# Editing an antibody Fv against a phage tail protein

The starting design is an antibody Fv, a pair of heavy-chain and light-chain variable domains, modelled against a phage tail protein. All structures and binding effects described here come from computation, not experiment.

Target sequence: MTAEQQIYALLSPLLGVFPEHLPNNTPLPALFYQRIGGQKRSTNCGYDEEPEIRLTLFAPYPKERADLVAQIKAVCTAAGLEQDNPTQYSFDYATKAHVAIWSYRVDE

Starting design: VH: QVQLVQSGAEVKKPGASVKVSCKASGYTFTDYVISWVRQAPGQGLEWMGWILPIVGFPNYAQKLQGRVTMTTDTSTSTAYMELRSLRSDDTAVYYCARGIFHYKQVLDLWGRGTLVTVSS VL: DIQMTQSPSSVSASVGDRVTITCRASQGISYSLAWYQQKPGKAPKLLIYAADTLESGVPSRFSGSGSGTDFTLTISSLQPEDFATYYCQQASFLSSTFGGGTKVEIK

Structure prediction before any mutation:
């Protein structure tokens, strides 16, 4: 499975999950994922690309955002995923949504 | 033929444990959360928790934390709920239900329920 | 946990009456509310999700409304088969809570 397929299979039972961006009029909360690159991993046999997948979560309330971030991270940790950078928080004026952004390294 | 088939009624003594099974058919088991809901005689519905089958990750109602274990066997498309240290007020019908994605744990498919009676 | 307060606890009505059931969340849940019907000896049946979206196969006399904290289920013209207990459920978070139920009795 691709890194994107693994993220979709893991999270789609919990909330709306979409590639690249949210469709228009998507019910919140919802999340989209993007491949933002890969990091080369040195091995004794050479290089492997380990994809980095960014998750962008939209929630209608700050408490709901906080609860969902914690729950989604717990699920991803149970799946063996490692968070790549600190979680960033913002507000999206177009959707009036509270946003959280972070990423995982996902082996293919 | 999409269904959830639950194990039969149980009679238990206080202090014992019960394990209820819930076999899914007609859909991809790992695509959906399984929730457990119980109903004491003459009472309302009480959510017990859910399990995410693809990784076996459970989330329990705080009231039941420490007494409940939810598991799955993806090879048989079966969910299990075990309740330990039974008390008489655990007498209830125990339901399993499937959550639809996009609207969180909205329960569109229910098992018929399993009566668990806890009596001396 | 989010508490769900459902009212009334019971209602007695005649065939053809409009019946209104309300549900209030202790904090905002946006549109993440579902309604269930349960007949004696049966599992609950989903009627409405996302506050106002009718589940497939549910008669159009059932409707839902509300957002945030205050929600309503309406049966526009009560039928004999509608006597049952109705439950709301908050579904805004990965933990869930049901209302106490409303028993609808037909005179």
């Amino acid at each position: 499975m691709t890194a994107e397929q693994q993220i979709y299979a893991l999270l789609s039972p919990l909330l709306g999950v979409f590639p690249e961006h949210l469709p228009n009029n998507t019910p919140l909360p919802a999340l989209f994922y993007q491949r933002i690159g890969g990091q080369k991993r040195s091995t004794n046999c050479g290089y492997d690309e380990e994809p980095e997948i960014r998750l962008t979560l939209f929630a209608p309330y700050p408490k709901e955002r906080a609860d969902l971030v914690a729950q989604i991270k717990a699920v991803c940790t149970a799946a063996g995923l490692e968070q790549d950078n600190p979680t960033q928080y913002s507000f999206d004026y177009a959707t009036k949504a509270h946003v959280a952004i972070w990423s995982y390294r996902v082996d293919e | 033929q999409v269904q959830l088939v639950q194990s039969g009624a149980e009679v238990k003594k206080p202090g014992a444990s019960v394990k209820v099974s819930c076999k899914a058919s007609g859909y991809t088991f790992t695509d959906y959360v399984i929730s457990w809901v119980r109903q004491a005689p003459g009472q309302g519905l009480e959510w017990m928790g859910w399990i995410l089958p693809i990784v076996g990750f459970p989330n329990y109602a705080q009231k039941l934390q420490g007494r409940v274990t939810m598991t799955t066997d993806t090879s048989t498309s079966t969910a299990y709920m075990e309740l330990r240290s039974l008390r008489s007020d655990d007498t209830a019908v125990y339901y399993c239900a499937r959550g639809i994605f996009h609207y969180k744990q909205v329960l569109d498919l229910w098992g018929r329920g399993t009566l668990v009676t806890v009596s001396s | 946990d989010i508490q769900m307060t459902q009212s009334p606890s019971s209602v007695s009505a005649s065939v053809g009456d409009r019946v209104t059931i309300t549900c209030r969340a202790s904090q905002g849940i946006s549109y993440s509310l579902a309604w269930y019907q349960q007949k004696p000896g049966k599992a609950p049946k989903l009627l409405i999700y996302a506050a106002d979206t009718l589940e497939s196969g549910v008669p159009s006399r059932f409707s839902g409304s509300g957002s945030g904290t205050d929600f309503t289920l309406t049966i526009s013209s009560l039928q004999p088969e509608d006597f049952a207990t109705y439950y709301c459920q908050q579904a805004s978070f990965l933990s869930s809570t049901f209302g106490g139920g409303t028993k609808v009795e037909i005179k």

Numbering runs sequentially along each chain and follows no antibody scheme. The Fv sits across two target helices and nearby loops. Heavy-chain V33, W50, L52, I54, V55 and F57 cover a largely nonpolar patch comprising target A9, L10, P13, L14, A74, V75, A78 and A79. Heavy-chain F101, H102 and Y103 reach target S12, P13, G16 and P27. Light-chain S30 meets target P60 and Y61, and light-chain L94 meets target Q71.

Each trial edits the reference, the best design so far, and is compared with it.

## 1. Heavy-chain H102G + light-chain S30A

Heavy-chain H102, in CDR-H3, rests on target G16, while light-chain S30, in CDR-L1, lies against target P60 and Y61. Shrinking both is predicted to improve binding, and the variant becomes the reference.

Heavy-chain G102 forms a backbone-to-backbone hydrogen bond with target S12, although heavy-chain Y103 leaves target P27. Light-chain A30 keeps both neighbors and adds a backbone hydrogen bond to target Y61. Smaller side chains may let the main chains approach, but the two contributions cannot be separated.

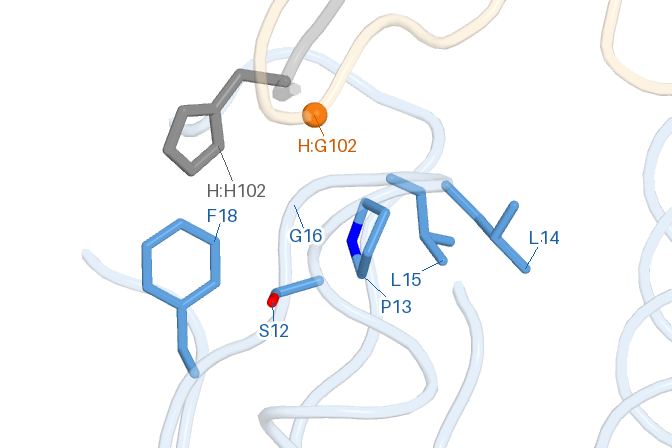
Heavy-chain H102G near target S12 and G16, with the old side chain gray, the new residue orange and the target blue. Each close-up shows one of several predicted models, with close polar atoms joined by dashes; a bond that most other predictions lack is treated as absent in the text.

## 2. Heavy-chain L52Y + light-chain L94I

Heavy-chain L52, in CDR-H2, contacts target P13, L14 and V75. Light-chain L94, in CDR-L3, contacts target D67 and Q71. With tyrosine and isoleucine in their places, the design is much less likely to bind, by the model. No reliable pose emerges. The ring may crowd the helices, though the altered branching of isoleucine could also matter.

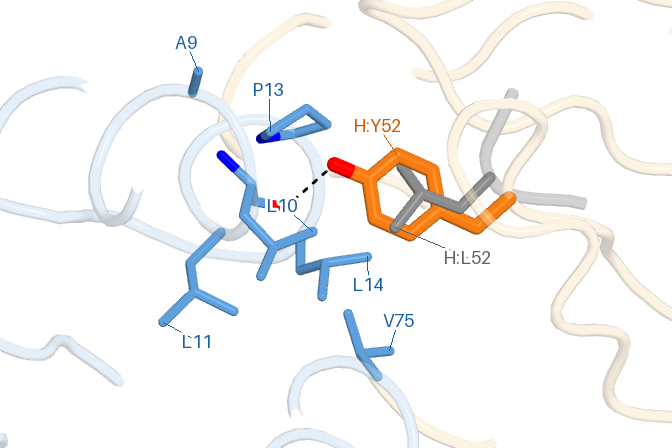
Heavy-chain L52Y beside target P13, L14 and V75.

## 3. Heavy-chain F57Y

Heavy-chain F57, in CDR-H2, lies over target A74 and V75, and the edit adds a hydroxyl to its ring. The variant comes out behind in the prediction. Tyrosine keeps both contacts. Elsewhere, light-chain F93 gains target K63 and light-chain L94 loses target D67, shifts that do not clearly explain the setback.

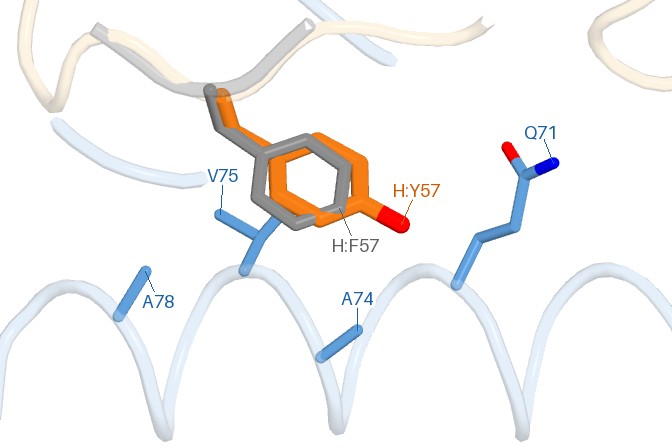
Heavy-chain F57Y over target A74 and V75.

## 4. Heavy-chain F57L + light-chain L94D

Leucine replaces the heavy-chain ring on target A74 and V75, and aspartate replaces the light-chain leucine against target D67 and Q71. The pair is predicted to impair binding severely.

Heavy-chain L57 retains both contacts, but light-chain D94 puts a negative charge beside target D67, and heavy-chain W50 loses target Q71. Repulsion between the carboxylates is a plausible cause, although neither edit is tested alone.

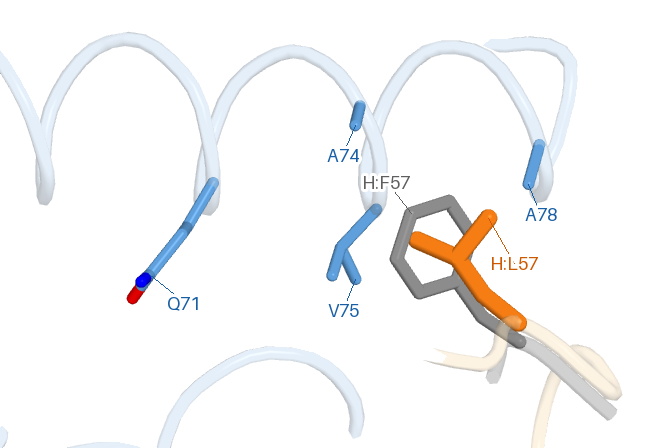
Heavy-chain F57L near target A74, V75 and A78.

## 5. Light-chain G28Y + A30Y

In CDR-L1, light-chain G28 only grazes target Y61, whereas A30 contacts target P60 and Y61 and makes the backbone hydrogen bond. Two tyrosines leave predicted binding about the same, and the reference stands. Light-chain Y28 remains peripheral, and Y30 finds no stable partner. Losing these contacts at no evident cost suggests that this edge contributes little.

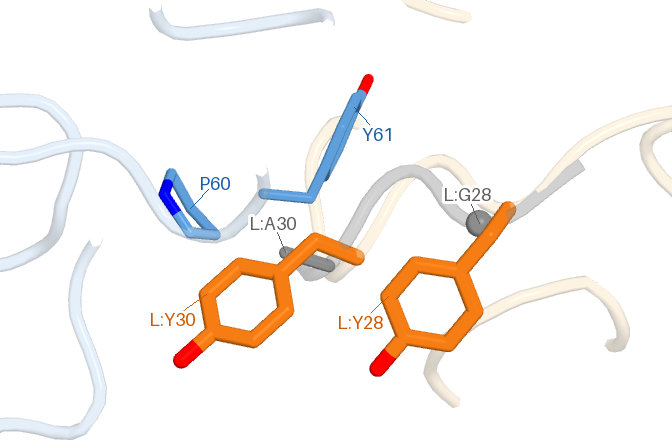
Light-chain G28Y + A30Y beside target P60 and Y61.

## 6. Heavy-chain K104P

Heavy-chain K104, in CDR-H3, leans on target L14. The proline variant comes out ahead in the prediction and is carried forward.

Proline keeps that contact, while light-chain L94 gains target L68 and heavy-chain L52 loses target V75. The edit removes a charge beside a nonpolar side chain and restricts the loop's backbone, either of which could explain the gain.

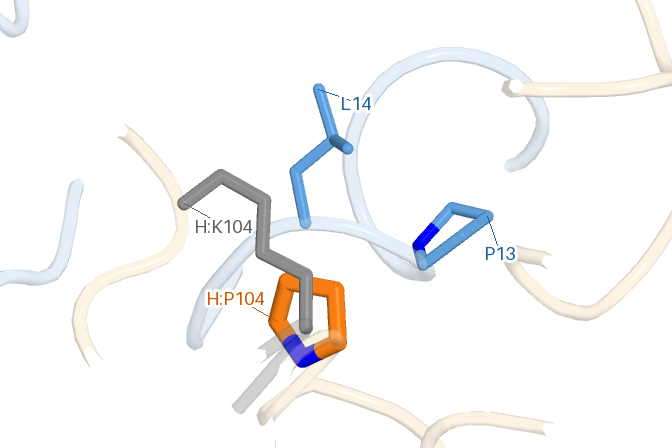
Heavy-chain K104P next to target P13 and L14.

## 7. Light-chain F93Y

Light-chain F93, in CDR-L3, sits among target L14, L68, Q71 and I72. Adding a hydroxyl makes the design less likely to bind, by the model.

Tyrosine keeps target L14 and L68 but trades Q71 and I72 for L15 and P29. Light-chain L94 loses target L68, and heavy-chain L52 regains target V75. The polar tip probably suits this mostly hydrophobic pocket poorly and displaces the ring.

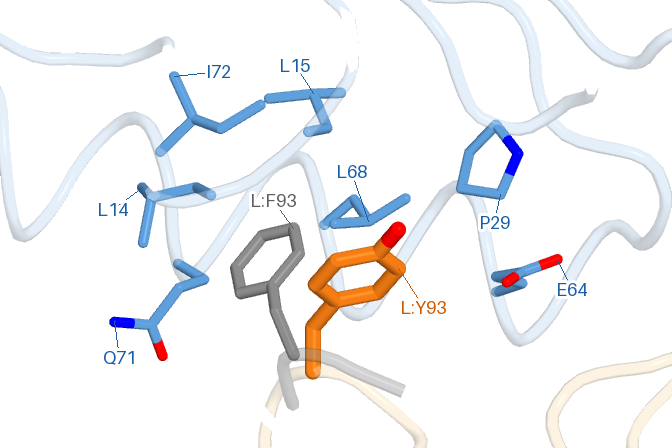
Light-chain F93Y among target L14, L15, P29, L68, Q71 and I72.

## 8. Heavy-chain L52P + F57L

Heavy-chain L52 touches target P13 and L14, and F57 now spans target A74, V75 and A78. Changing them to proline and leucine puts the variant far behind in the prediction, with no dependable placement on the target. Both edits reduce nonpolar surface, and proline may also distort CDR-H2.

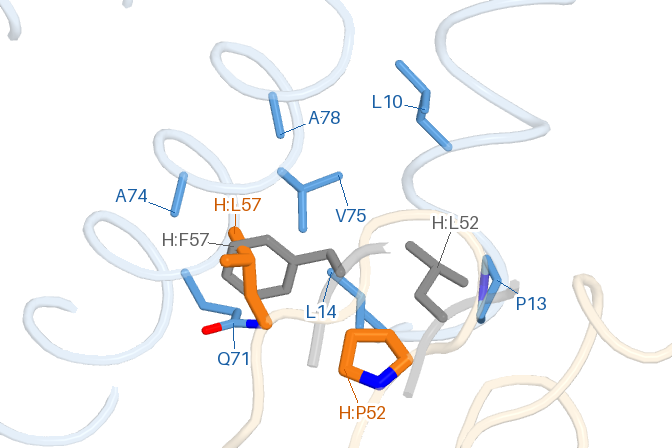
Heavy-chain L52P + F57L near target P13, L14, A74 and V75.

## 9. Heavy-chain L52I + light-chain A30D

Isoleucine replaces the heavy-chain leucine on target P13 and L14, and aspartate replaces the light-chain alanine at target P60 and Y61. Together they are predicted to impair binding greatly, and the pose becomes uncertain. Branching nearer the backbone may spoil the heavy-chain fit, or the new charge may be costly to bury.

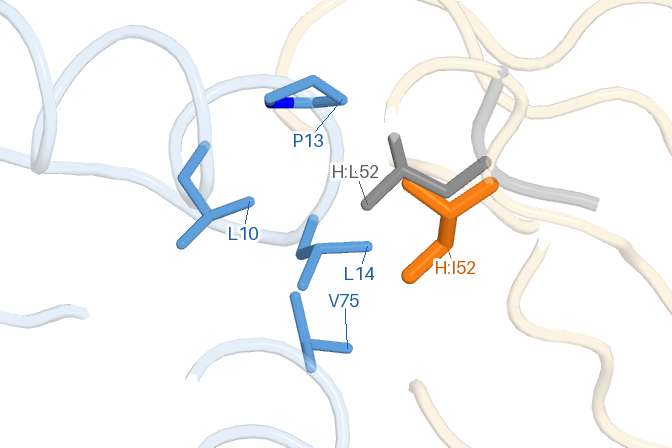
Heavy-chain L52I beside target P13 and L14.

## 10. Heavy-chain V33I + W50Q

Heavy-chain V33, in CDR-H1, brushes target P13 and L14, while W50, in CDR-H2, presses against target L14. By the model, the edited design is far less likely to bind. It has no trustworthy pose. Exchanging a broad indole for a polar amide probably removes useful cover from target L14, though the larger isoleucine may share responsibility.

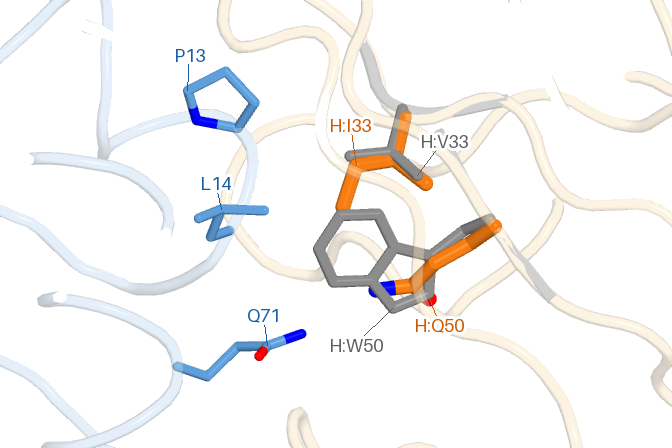
Heavy-chain V33I + W50Q near target P13, L14 and Q71, with the variant laid onto the earlier design's pose.

## 11. Heavy-chain F57Y

Tyrosine returns in the reference that carries heavy-chain K104P, where F57 covers target A74, V75 and A78. The prediction is essentially level, and phenylalanine stays. All three contacts persist, suggesting that the shared ring does the packing and the hydroxyl adds little.

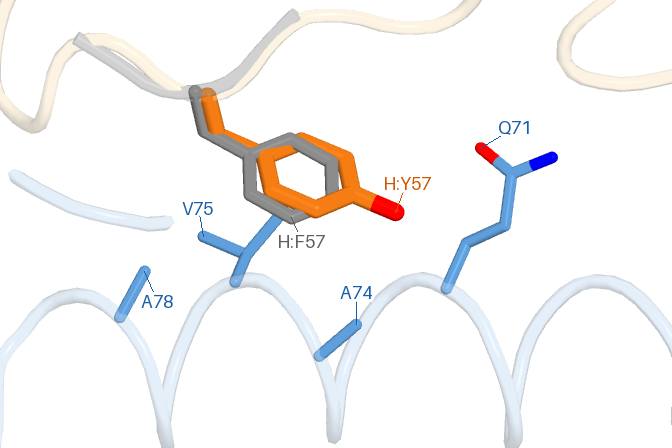
Heavy-chain F57Y against target A74, V75 and A78.

## 12. Light-chain L94M

Light-chain L94 rests against target D67, L68 and Q71. Methionine is predicted to impair binding. It keeps target D67 and Q71 but loses L68, so the flexible, unbranched side chain may fit this helix face less snugly.

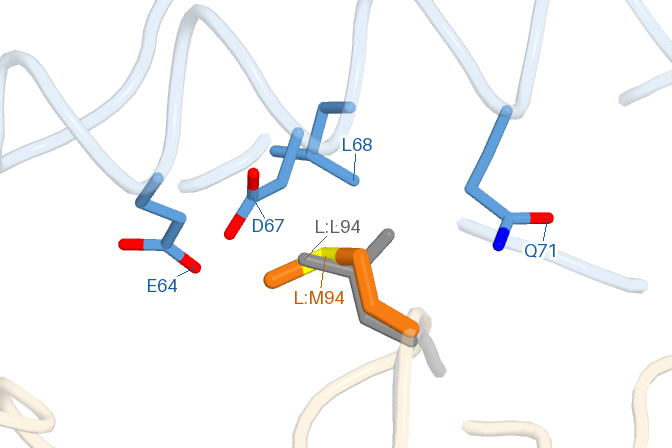
Light-chain L94M near target D67, L68 and Q71.

## 13. Heavy-chain F57G + light-chain G28N

The heavy-chain edit removes the ring covering target A74, V75 and A78, and the light-chain edit adds an amide where glycine skims target Y61. The variant falls far behind in the prediction and cannot be positioned with confidence. Loss of the ring is the likelier cause, since light-chain position 28 tolerates tyrosine in trial 5.

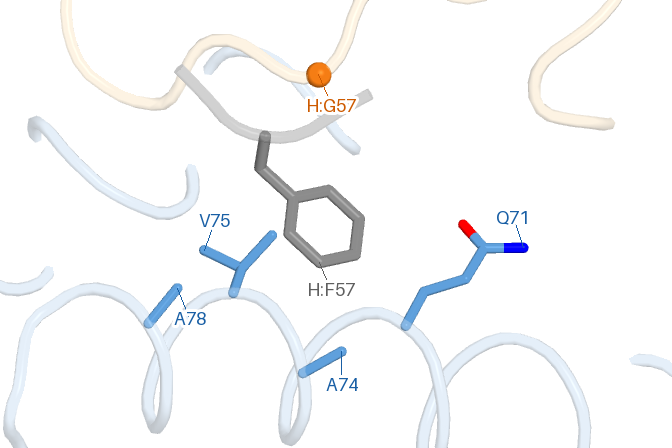
Heavy-chain F57G beside target A74, V75 and A78.

## 14. Heavy-chain F101R + light-chain F93M

Heavy-chain F101, in CDR-H3, contacts target Y8 and S12, and light-chain F93 occupies the pocket of target L14, L68, Q71 and I72. With arginine and methionine, the design is more likely to bind, by the model, and becomes the reference.

Heavy-chain R101 loses target Y8 but stays against S12 and hydrogen-bonds to it. Light-chain M93 retains all its partners except target I72. Arginine may suit the polar serine while methionine adapts to the pocket without adding a hydroxyl, but neither can be credited alone.

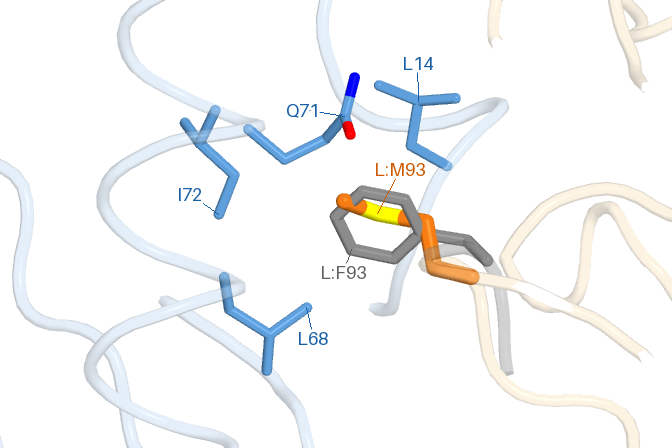
Light-chain F93M among target L14, L68, Q71 and I72.

## 15. Light-chain I29V

Light-chain I29, in CDR-L1, makes only glancing contact with target Y61. Shortening it has no clear effect on predicted binding, and the edit is not kept. Valine is equally marginal, so the missing carbon probably matters little to the interface.

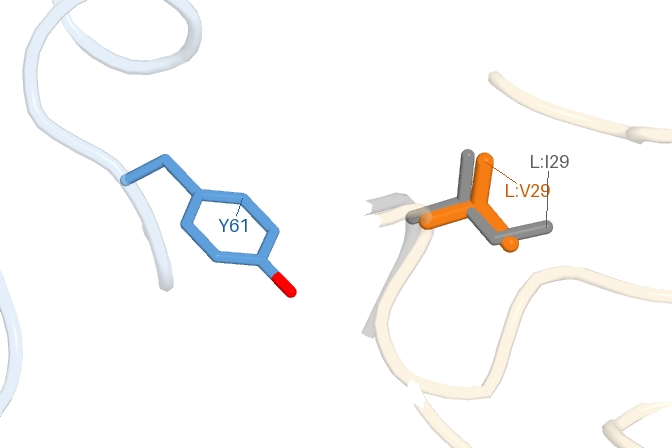
Light-chain I29V near target Y61.

## 16. Heavy-chain F57Y

In the current reference, heavy-chain F57 touches target A74 and V75. The tyrosine variant comes out about even in the prediction and is set aside. It adds contact with target A78 and a hydrogen bond to target Q71. That bond may merely replace hydrogen bonds to water, consistent with tyrosine bringing no gain in any background tried.

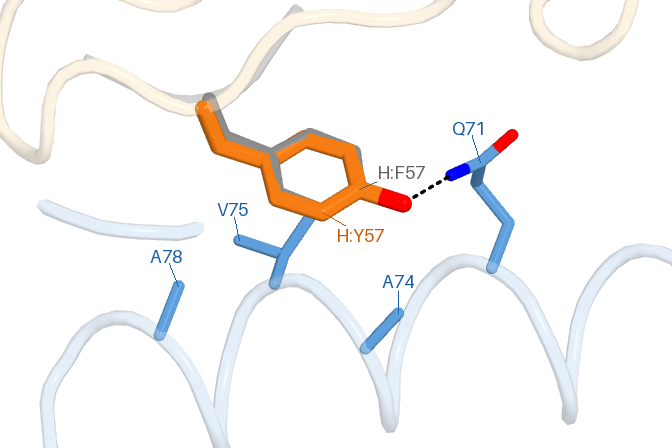
Heavy-chain F57Y near target Q71, A74, V75 and A78.

## 17. Heavy-chain L52F + light-chain G28Y

Aromatic rings replace the heavy-chain leucine on target P13 and L14 and the light-chain glycine at the fringe of target Y61. The combination is predicted to impair binding sharply.

Heavy-chain F52 additionally reaches target L10 and V75, and light-chain Y28 settles against target Y61. However, heavy-chain I54 and V55 both lose target L10, and light-chain A30 loses target P60. The phenylalanine may gain contacts by displacing its neighbors. Given trial 5, it is the stronger suspect.

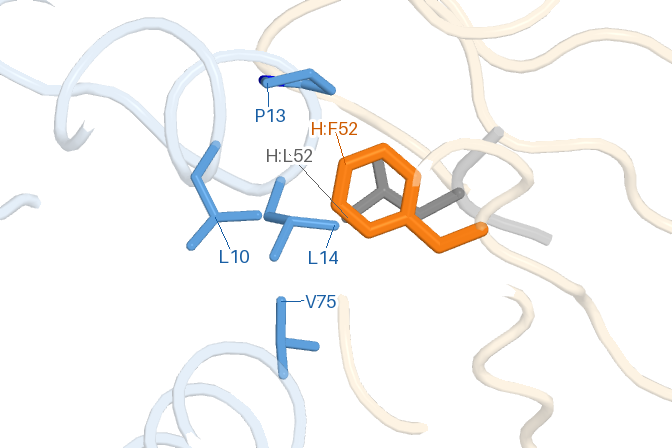
Heavy-chain L52F among target L10, P13, L14 and V75.

## 18. Heavy-chain G102H + light-chain L94Y

Heavy-chain G102 makes backbone-to-backbone hydrogen bonds with target S12 and P13, and light-chain L94 contacts target D67, L68 and Q71. Restoring histidine and introducing tyrosine leaves the variant behind in the prediction.

Heavy-chain H102 lies against target S12, L15 and G16 and keeps the bond to S12, but loses the bond to P13. Light-chain Y94 exchanges target Q71 for E64. Either bulkier residue could disturb a close fit.

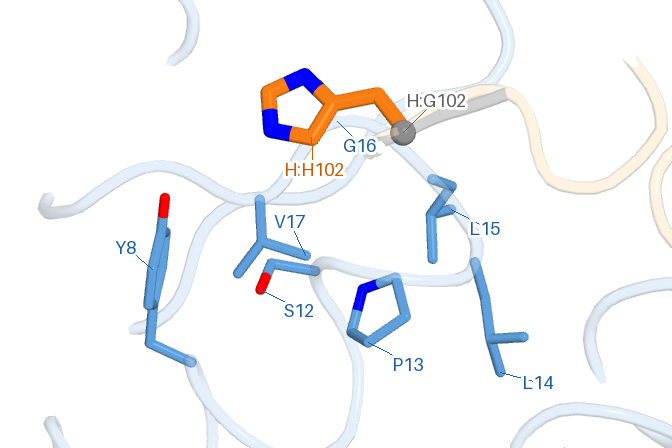
Heavy-chain G102H near target S12, P13, L15 and G16.

## The best design

The best design comes from trial 14 and carries heavy-chain F101R + H102G + K104P and light-chain S30A + F93M. It comes out far ahead of the starting design in the prediction, with a confidently modelled interface.

Final design: VH: QVQLVQSGAEVKKPGASVKVSCKASGYTFTDYVISWVRQAPGQGLEWMGWILPIVGFPNYAQKLQGRVTMTTDTSTSTAYMELRSLRSDDTAVYYCARGIRGYPQVLDLWGRGTLVTVSS VL: DIQMTQSPSSVSASVGDRVTITCRASQGIAYSLAWYQQKPGKAPKLLIYAADTLESGVPSRFSGSGSGTDFTLTISSLQPEDFATYYCQQASMLSSTFGGGTKVEIK

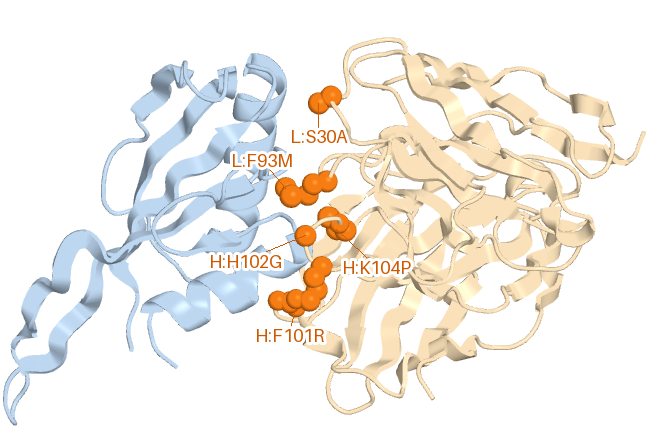
The whole final complex, with the target pale blue, the binder pale orange and side chains that differ from the start as orange spheres.

## What this target wants from a binder

The predictions favor well-fitted nonpolar cover of the two helices. Heavy-chain W50, L52, I54 and V55 supply it around target A9, L10, P13, L14 and A79, with an aromatic ring at heavy-chain 57 over target A74 and V75. Tyrosine there offers no advantage over phenylalanine. Every variant that replaces heavy-chain W50 or L52, or removes that ring, falls far behind, although each also carries another edit.

In CDR-H3, the favored combination is heavy-chain R101 hydrogen-bonding to target S12, G102 bonding to the backbone of target S12 and P13, and P104 against target L14. In CDR-L3, the predictions favor light-chain M93 in the pocket at target L14 and L68, and L94 against target D67, L68 and Q71. Small light-chain A30 fits beside target P60 and Y61, though this edge appears less important.

The changes to avoid, by the model, are tyrosine at light-chain 93, methionine at light-chain 94 and, on the evidence of paired edits, bulky rings at heavy-chain 52 and negative charge beside target D67.